Side-chain replacements in a nanobody against RsfS

The starting design was a nanobody modelled against the ribosomal silencing factor RsfS from Verrucomicrobiota. Every structure and binding effect described here is a computational prediction, not a measurement. Residues are numbered sequentially along each chain, without an antibody numbering scheme.

Target: MSTKTKAELKGEELLAICCKTLDDAKAENIVALDVRGVSSITNYLVLASALAEPHLRALRRDLDKALKDHKVKILGVDEGDFSGWAVVDAFDVMIHLFSPETRDTYKLEALWKDGVSVDVEKLLGA

Starting design: QVQLVESGGGLVQVGGSLRLSCVVSGSFNDDDPIGWYRQAPGKRREMVADIISDGSAVYAGSVKGRFTISRDNAKKTSYLQMNNVKPEDTGVYYCRLLVFRFYWGQGTQVTVSS

A model of the two together, with the target as the first chain:
Amino acid sequence: MSTKTKAELKGEELLAICCKTLDDAKAENIVALDVRGVSSITNYLVLASALAEPHLRALRRDLDKALKDHKVKILGVDEGDFSGWAVVDAFDVMIHLFSPETRDTYKLEALWKDGVSVDVEKLLGA
Amino acid sequence: QVQLVESGGGLVQVGGSLRLSCVVSGSFNDDDPIGWYRQAPGKRREMVADIISDGSAVYAGSVKGRFTISRDNAKKTSYLQMNNVKPEDTGVYYCRLLVFRFYWGQGTQVTVSS
Repeated sequence: MSTKTKAELKGEELLAICCKTLDDAKAENIVALDVRGVSSITNYLVLASALAEPHLRALRRDLDKALKDHKVKILGVDEGDFSGWAVVDAFDVMIHLFSPETRDTYKLEALWKDGVSVDVEKLLGA
Repeated sequence: QVQLVESGGGLVQVGGSLRLSCVVSGSFNDDDPIGWYRQAPGKRREMVADIISDGSAVYAGSVKGRFTISRDNAKKTSYLQMNNVKPEDTGVYYCRLLVFRFYWGQGTQVTVSS
């Protein structure tokens, strides 16, 4: 049961919404990291790949809609026009969307190897 | 919280050199990638250089070979060495965190004069 009026979404619930939205929209290589032990800025990072720039924009649009439908405040959106990198900041969860080339260049998930990997398949199957 | 403060801007002659600094305070992982961006009057902010967790750098084509990004983790500082500057390098230079991309500094002005 989900109720906005009685409690704010917990980090894992928000994380699941974000990952489900990306999976439904066919994002590839979805990685979720629990960074509470290594970051004071956000609780979770989500990284995902788009197939191409139009797909990246569609993923960002789908995330925006899903977050708004669940009444989640979006703190910021960074649209990297033709850069292959977009970011959605949903406070407890920060989502990075990449083209494959940009993801290979920046390798952000290797940065957070001390973070705890979250089992995305379990989030999606629950 | 994290704060970023840029410094080192100023007036520089065409062909000259200038070194910008970005001091990061607050919660900051030594390996967190940092980027430098710039904004010329009437233009959007554009990427200039990023330094990645393994110490390697990514440069915009317009500055490759002329600018060098580096970092000093003991001082929590990123540097942008600007050599052989051109008039098109004029603008406000900003540093930012790449993972937490909504944290920007307030900027430092670089003006290239002929």

The binder's CDR3 loop made most of the contacts: Val99 and Phe100 covered a largely hydrophobic target patch including Ile41, Leu45 and Trp112, while Arg96 and Arg101 formed salt bridges with target Asp78. CDR2 sat against target Thr105 and Tyr106, and CDR1 reached target Ser40 and Leu111.

Candidate 1. The replacement Asp50→Glu lengthened a CDR2 residue that hydrogen-bonded to target Tyr106 and packed against it. Predicted affinity fell sharply relative to the starting design, which remained the running best. No reliable pose emerged. Since the charge was preserved, the likely problem was reach: an extra methylene may have displaced the carboxylate from the tyrosine hydroxyl.

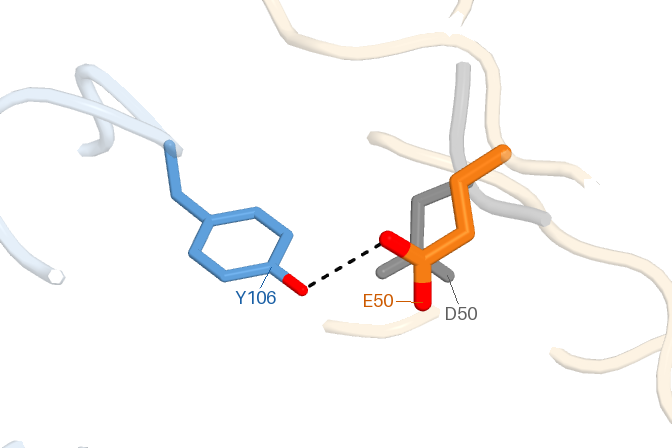
Asp50→Glu beside target Tyr106, with the old side chain gray, the new one orange and target residues blue. Dashes in these pictures mark polar contacts in a single prediction; the discussion ignores those that don't recur across predictions.

Candidate 2. Phe102→Met altered a CDR3 residue lying across target Gly76, Val77, Asp78, Val87 and Asp89. The variant showed essentially unchanged predicted binding and was not kept. Methionine retained only Val87 and Asp89, and a few contacts elsewhere disappeared. A flexible hydrophobic chain apparently served about as well as the ring.

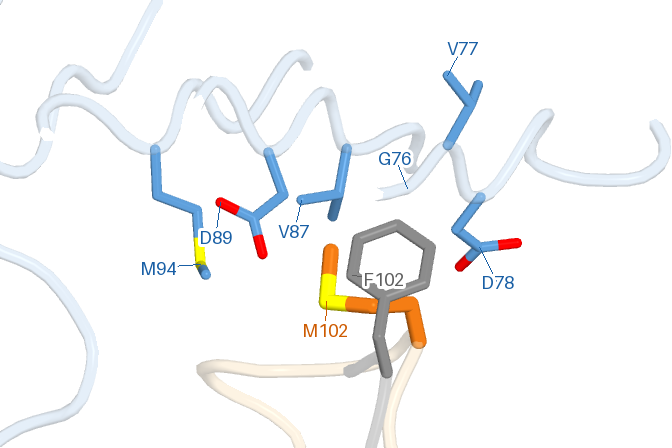
Phe102→Met with target Gly76, Val77, Asp78, Val87, Asp89 and Met94.

Candidate 3. Leu98→Ala shortened a CDR3 side chain that rested on target Tyr106. The replacement appeared detrimental to predicted binding and was dropped. The complex could not be modelled with confidence. A lone methyl group may have offered too little hydrophobic surface or too little support for the loop.

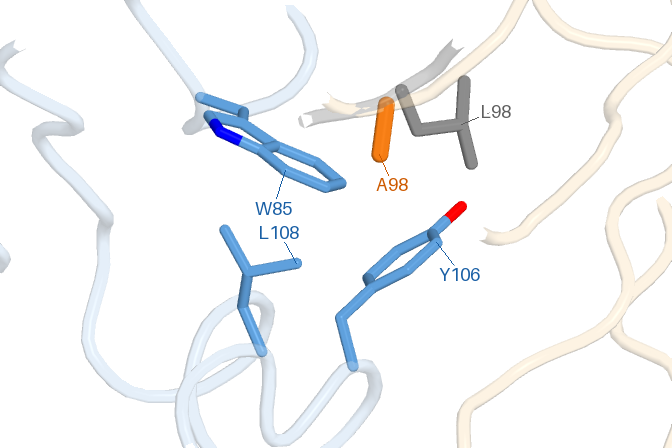
Leu98→Ala with target Trp85, Tyr106 and Leu108.

Candidate 4. Val58→Phe enlarged a CDR2 residue that also touched target Tyr106. The computed binding outlook was neutral, and the running best stood. The ring settled on target Thr105. Binder Arg96 gained a salt bridge with target Asp81, while binder Asp50 and Leu98 lost their packing on Tyr106. These and other exchanges may have cancelled out.

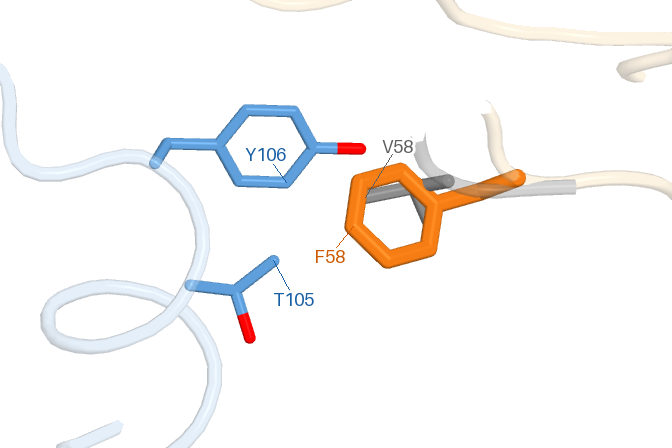
Val58→Phe with target Thr105 and Tyr106.

Candidate 5. Ser27→Gly removed a CDR1 side chain where the binder hydrogen-bonded to target Ser40. With this replacement, the binder was predicted to bind about equally well, and serine stayed. Glycine only grazed target Ser40 and Ile41, suggesting that the bond had been worth little, as is common where water competes.

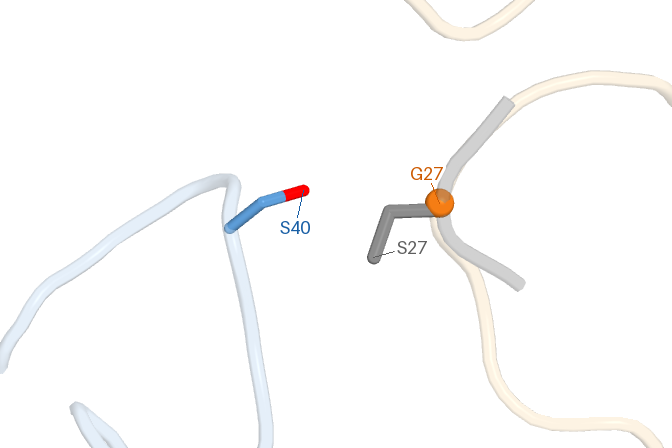
Ser27→Gly beside target Ser40.

Candidate 6. Phe100→Glu put a charge in place of the CDR3 ring that lay against target Ile41, Thr42, Met94 and Trp112. Predicted affinity rose, and this became the running best. Glutamate hydrogen-bonded to target Ser39, packed against Ile41, Thr42 and Leu45, and made a backbone hydrogen bond to His96. The pose shifted, bringing binder framework residues Tyr37, Arg44 and Met47 onto target Asp81 and Phe82, while binder Arg96 lost its salt bridge. The gain plausibly came from satisfying the polar rim of the patch, from the framework contacts, or from both.

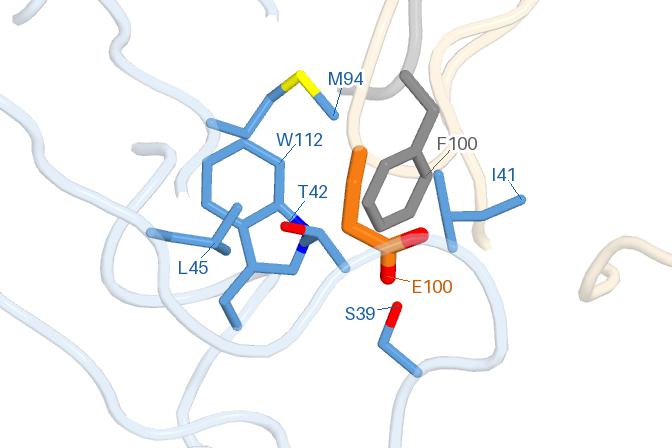
Phe100→Glu with target Ser39, Ile41, Thr42, Leu45, Met94 and Trp112.

Candidate 7. Asp50→Val made a nonpolar residue of the aspartate that still hydrogen-bonded to target Tyr106. The variant showed poorer predicted binding than the running best and was discarded. The binder adopted a different pose, with valine against target Trp85. Taken with the glutamate result, this suggested that the position needed both a hydrogen-bond acceptor and a short reach.

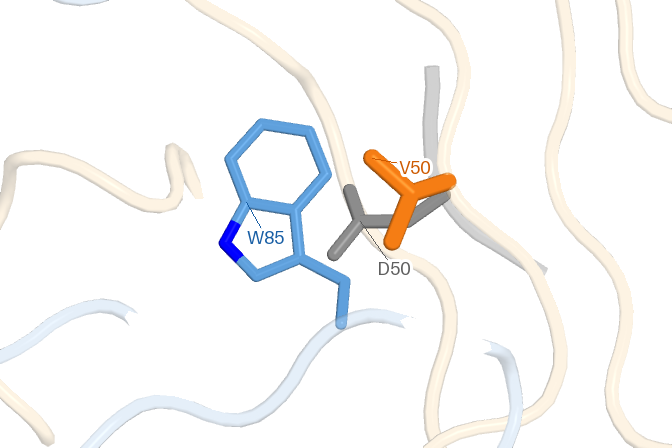
Asp50→Val beside target Trp85, with the old binder laid onto the new pose.

Candidate 8. Ile52→Thr placed a smaller, more polar side chain at another CDR2 position packed against target Tyr106. The replacement appeared strongly detrimental to predicted binding, so isoleucine stayed. No dependable pose was found. Threonine preserves the branching but offers less hydrocarbon, which probably left the tyrosine ring poorly covered.

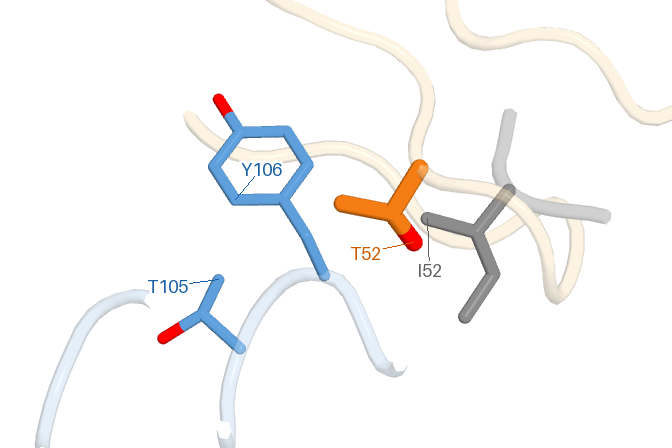
Ile52→Thr with target Thr105 and Tyr106.

Candidate 9. Tyr103→Ile changed a CDR3 residue that by then only brushed target Ile41. The computed binding outlook was negative, and the running best stood. Isoleucine made no consistent target contact, and binder Met47 lost its backbone hydrogen bond to target Asp81. With so little direct contact at stake, the aromatic ring may have mattered for the loop's shape.

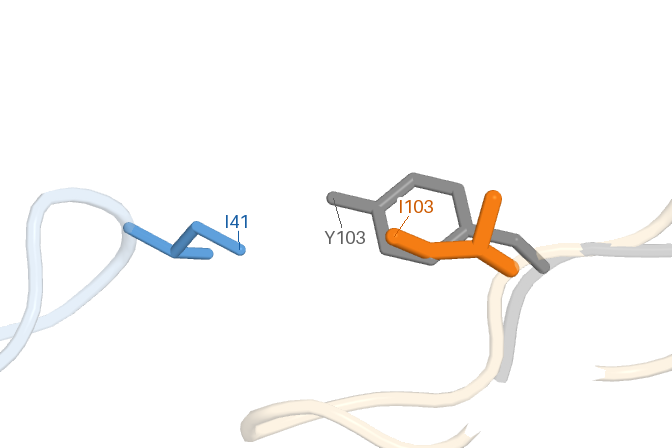
Tyr103→Ile beside target Ile41.

Candidate 10. Leu98→Val trimmed a side chain that, in the shifted pose, touched target Trp85, Leu108 and Trp112. With this replacement, the binder was predicted to bind far better, and it became the running best. Valine kept only Trp85, and binder Val58 lost its packing on target Thr105, so added contacts did not explain the gain. Valine may have relieved crowding or steadied the backbone while retaining bulk that alanine, tried in the earlier pose, lacked.

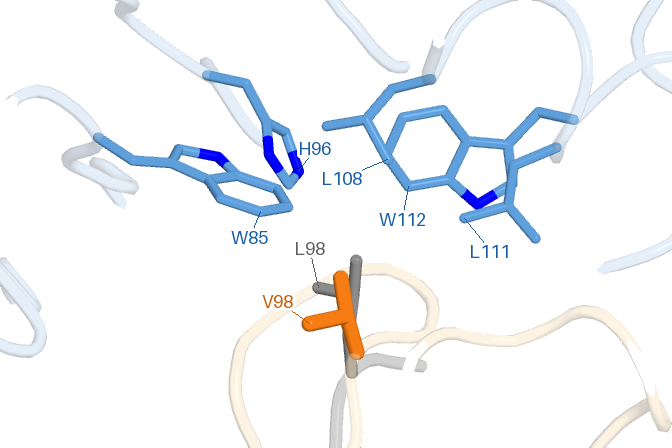
Leu98→Val with target Trp85, His96, Leu108, Leu111 and Trp112.

Candidate 11. Asp32→Ser removed a charge from a CDR1 residue that skimmed target Leu111. Predicted affinity went up, and the replacement joined Glu100 and Val98 in the running best. Serine was equally peripheral, but binder Asn29 took over from Pro33 in packing on Leu111. The contacts gave no clear explanation, although a neutral residue may have been easier to accommodate near leucine.

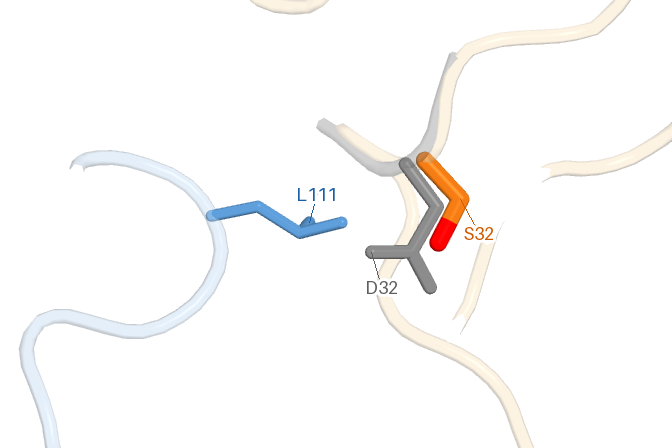
Asp32→Ser beside target Leu111.

Candidate 12. Glu100→Tyr replaced the glutamate that hydrogen-bonded to target Ser39 and touched Ile41, Thr42 and Trp112. The variant showed poorer predicted binding, so glutamate stayed. Tyrosine kept the packing and the backbone bond to target His96, and added Leu45, but lost the Ser39 hydrogen bond. Binder Val99 also came off target Trp112. Both aromatic residues had now trailed glutamate, suggesting that a well-placed acceptor mattered more than bulk.

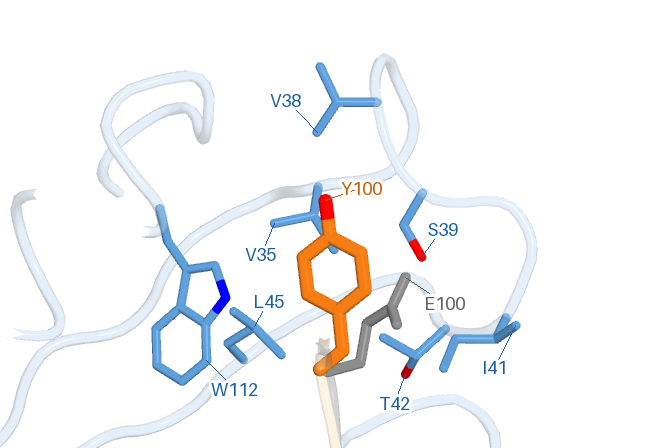
Glu100→Tyr with target Val35, Val38, Ser39, Ile41, Thr42, Leu45 and Trp112.

Candidate 13. Val58→Ile added a carbon to a residue by then in marginal contact with target Thr105. The replacement appeared inconsequential for predicted binding and was not adopted. Isoleucine only grazed target Thr105 and Tyr106. As with phenylalanine, extra bulk brought no net benefit, probably because this position lay at the edge of the interface.

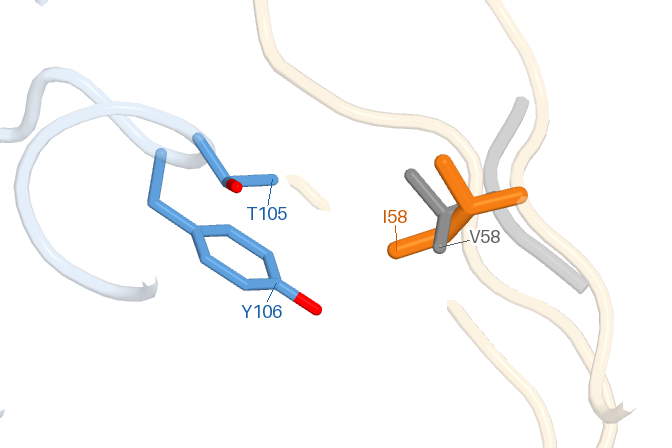
Val58→Ile with target Thr105 and Tyr106.

Candidate 14. Asp31→Ile made a hydrophobic residue of a CDR1 aspartate in light contact with target Leu111. The computed binding outlook was neutral, and the running best stood. Isoleucine did pack against Leu111, but the contact was perhaps too exposed to matter. Removing a CDR1 charge was therefore no general route to improvement.

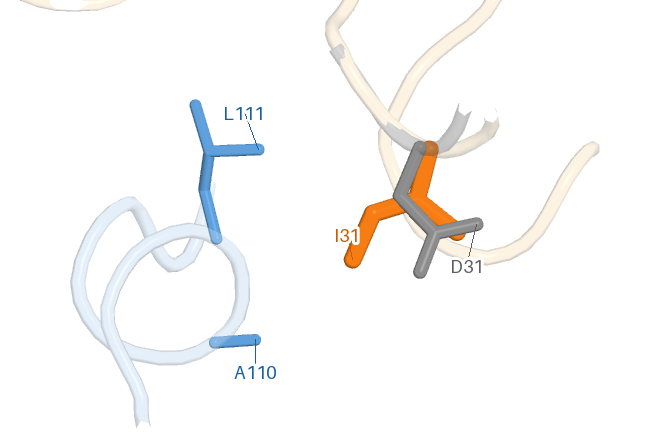
Asp31→Ile with target Ala110 and Leu111.

Candidate 15. Asn29→Ser shortened the CDR1 residue that packed on target Leu111. With this replacement, the binder was predicted to bind about as well as the running best, and asparagine stayed. Serine scarcely reached Leu111, again suggesting that direct packing there contributed little.

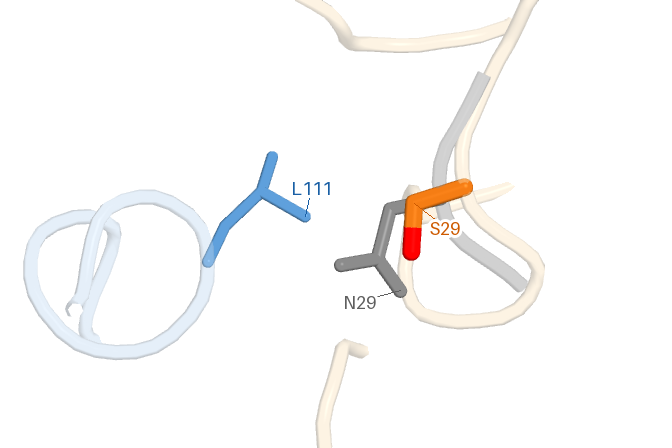
Asn29→Ser beside target Leu111.

Candidate 16. Tyr103→Trp enlarged the aromatic residue that brushed target Ile41. Predicted affinity stayed about level, and the replacement was not kept. Tryptophan packed on Ile41 without evident benefit. Its tolerance, set against the loss with isoleucine, fitted a structural role for an aromatic ring.

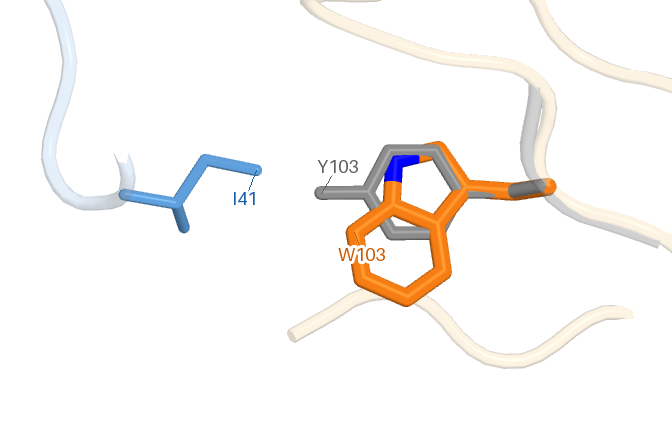
Tyr103→Trp beside target Ile41.

The best design overall was candidate 11, carrying Asp32→Ser, Leu98→Val and Phe100→Glu. It had a confidently modelled interface and was predicted to bind far better than the starting design.

Final design: QVQLVESGGGLVQVGGSLRLSCVVSGSFNDDSPIGWYRQAPGKRREMVADIISDGSAVYAGSVKGRFTISRDNAKKTSYLQMNNVKPEDTGVYYCRLVVERFYWGQGTQVTVSS

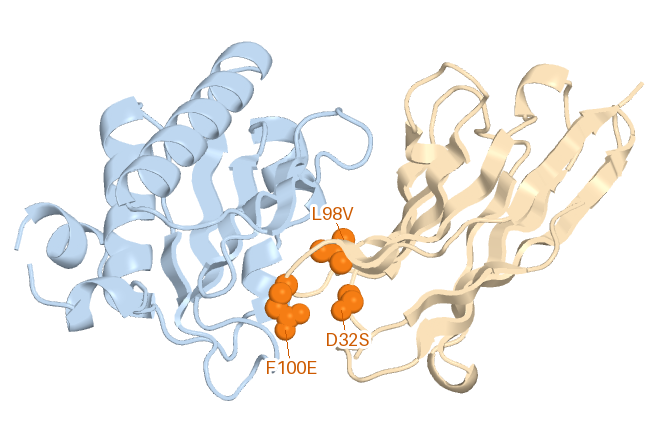
The whole final complex, with the target pale blue, the binder pale orange and the side chains that differ from the start as orange spheres.

The predictions favored a binder that held target Tyr106 with a short acceptor, Asp50, and a hydrophobic neighbor, Ile52. In CDR3 they favored compact Val98 against target Trp85 and Glu100 reaching target Ser39 from the Ile41 and Trp112 patch. Binder Val99 on target Trp112 and the framework contacts with target Asp78, Asp81 and Phe82 also formed part of the interface, though those binder residues were never varied.

Elsewhere on the binder, the predictions preferred serine to aspartate at 32 and an aromatic ring at 103, and accepted methionine at 102 in the starting pose. Positions 27, 29, 31 and 58 tolerated the replacements tried. They argued against a longer or nonpolar residue at 50, a smaller polar one at 52, alanine at 98, aromatic bulk at 100 and isoleucine at 103.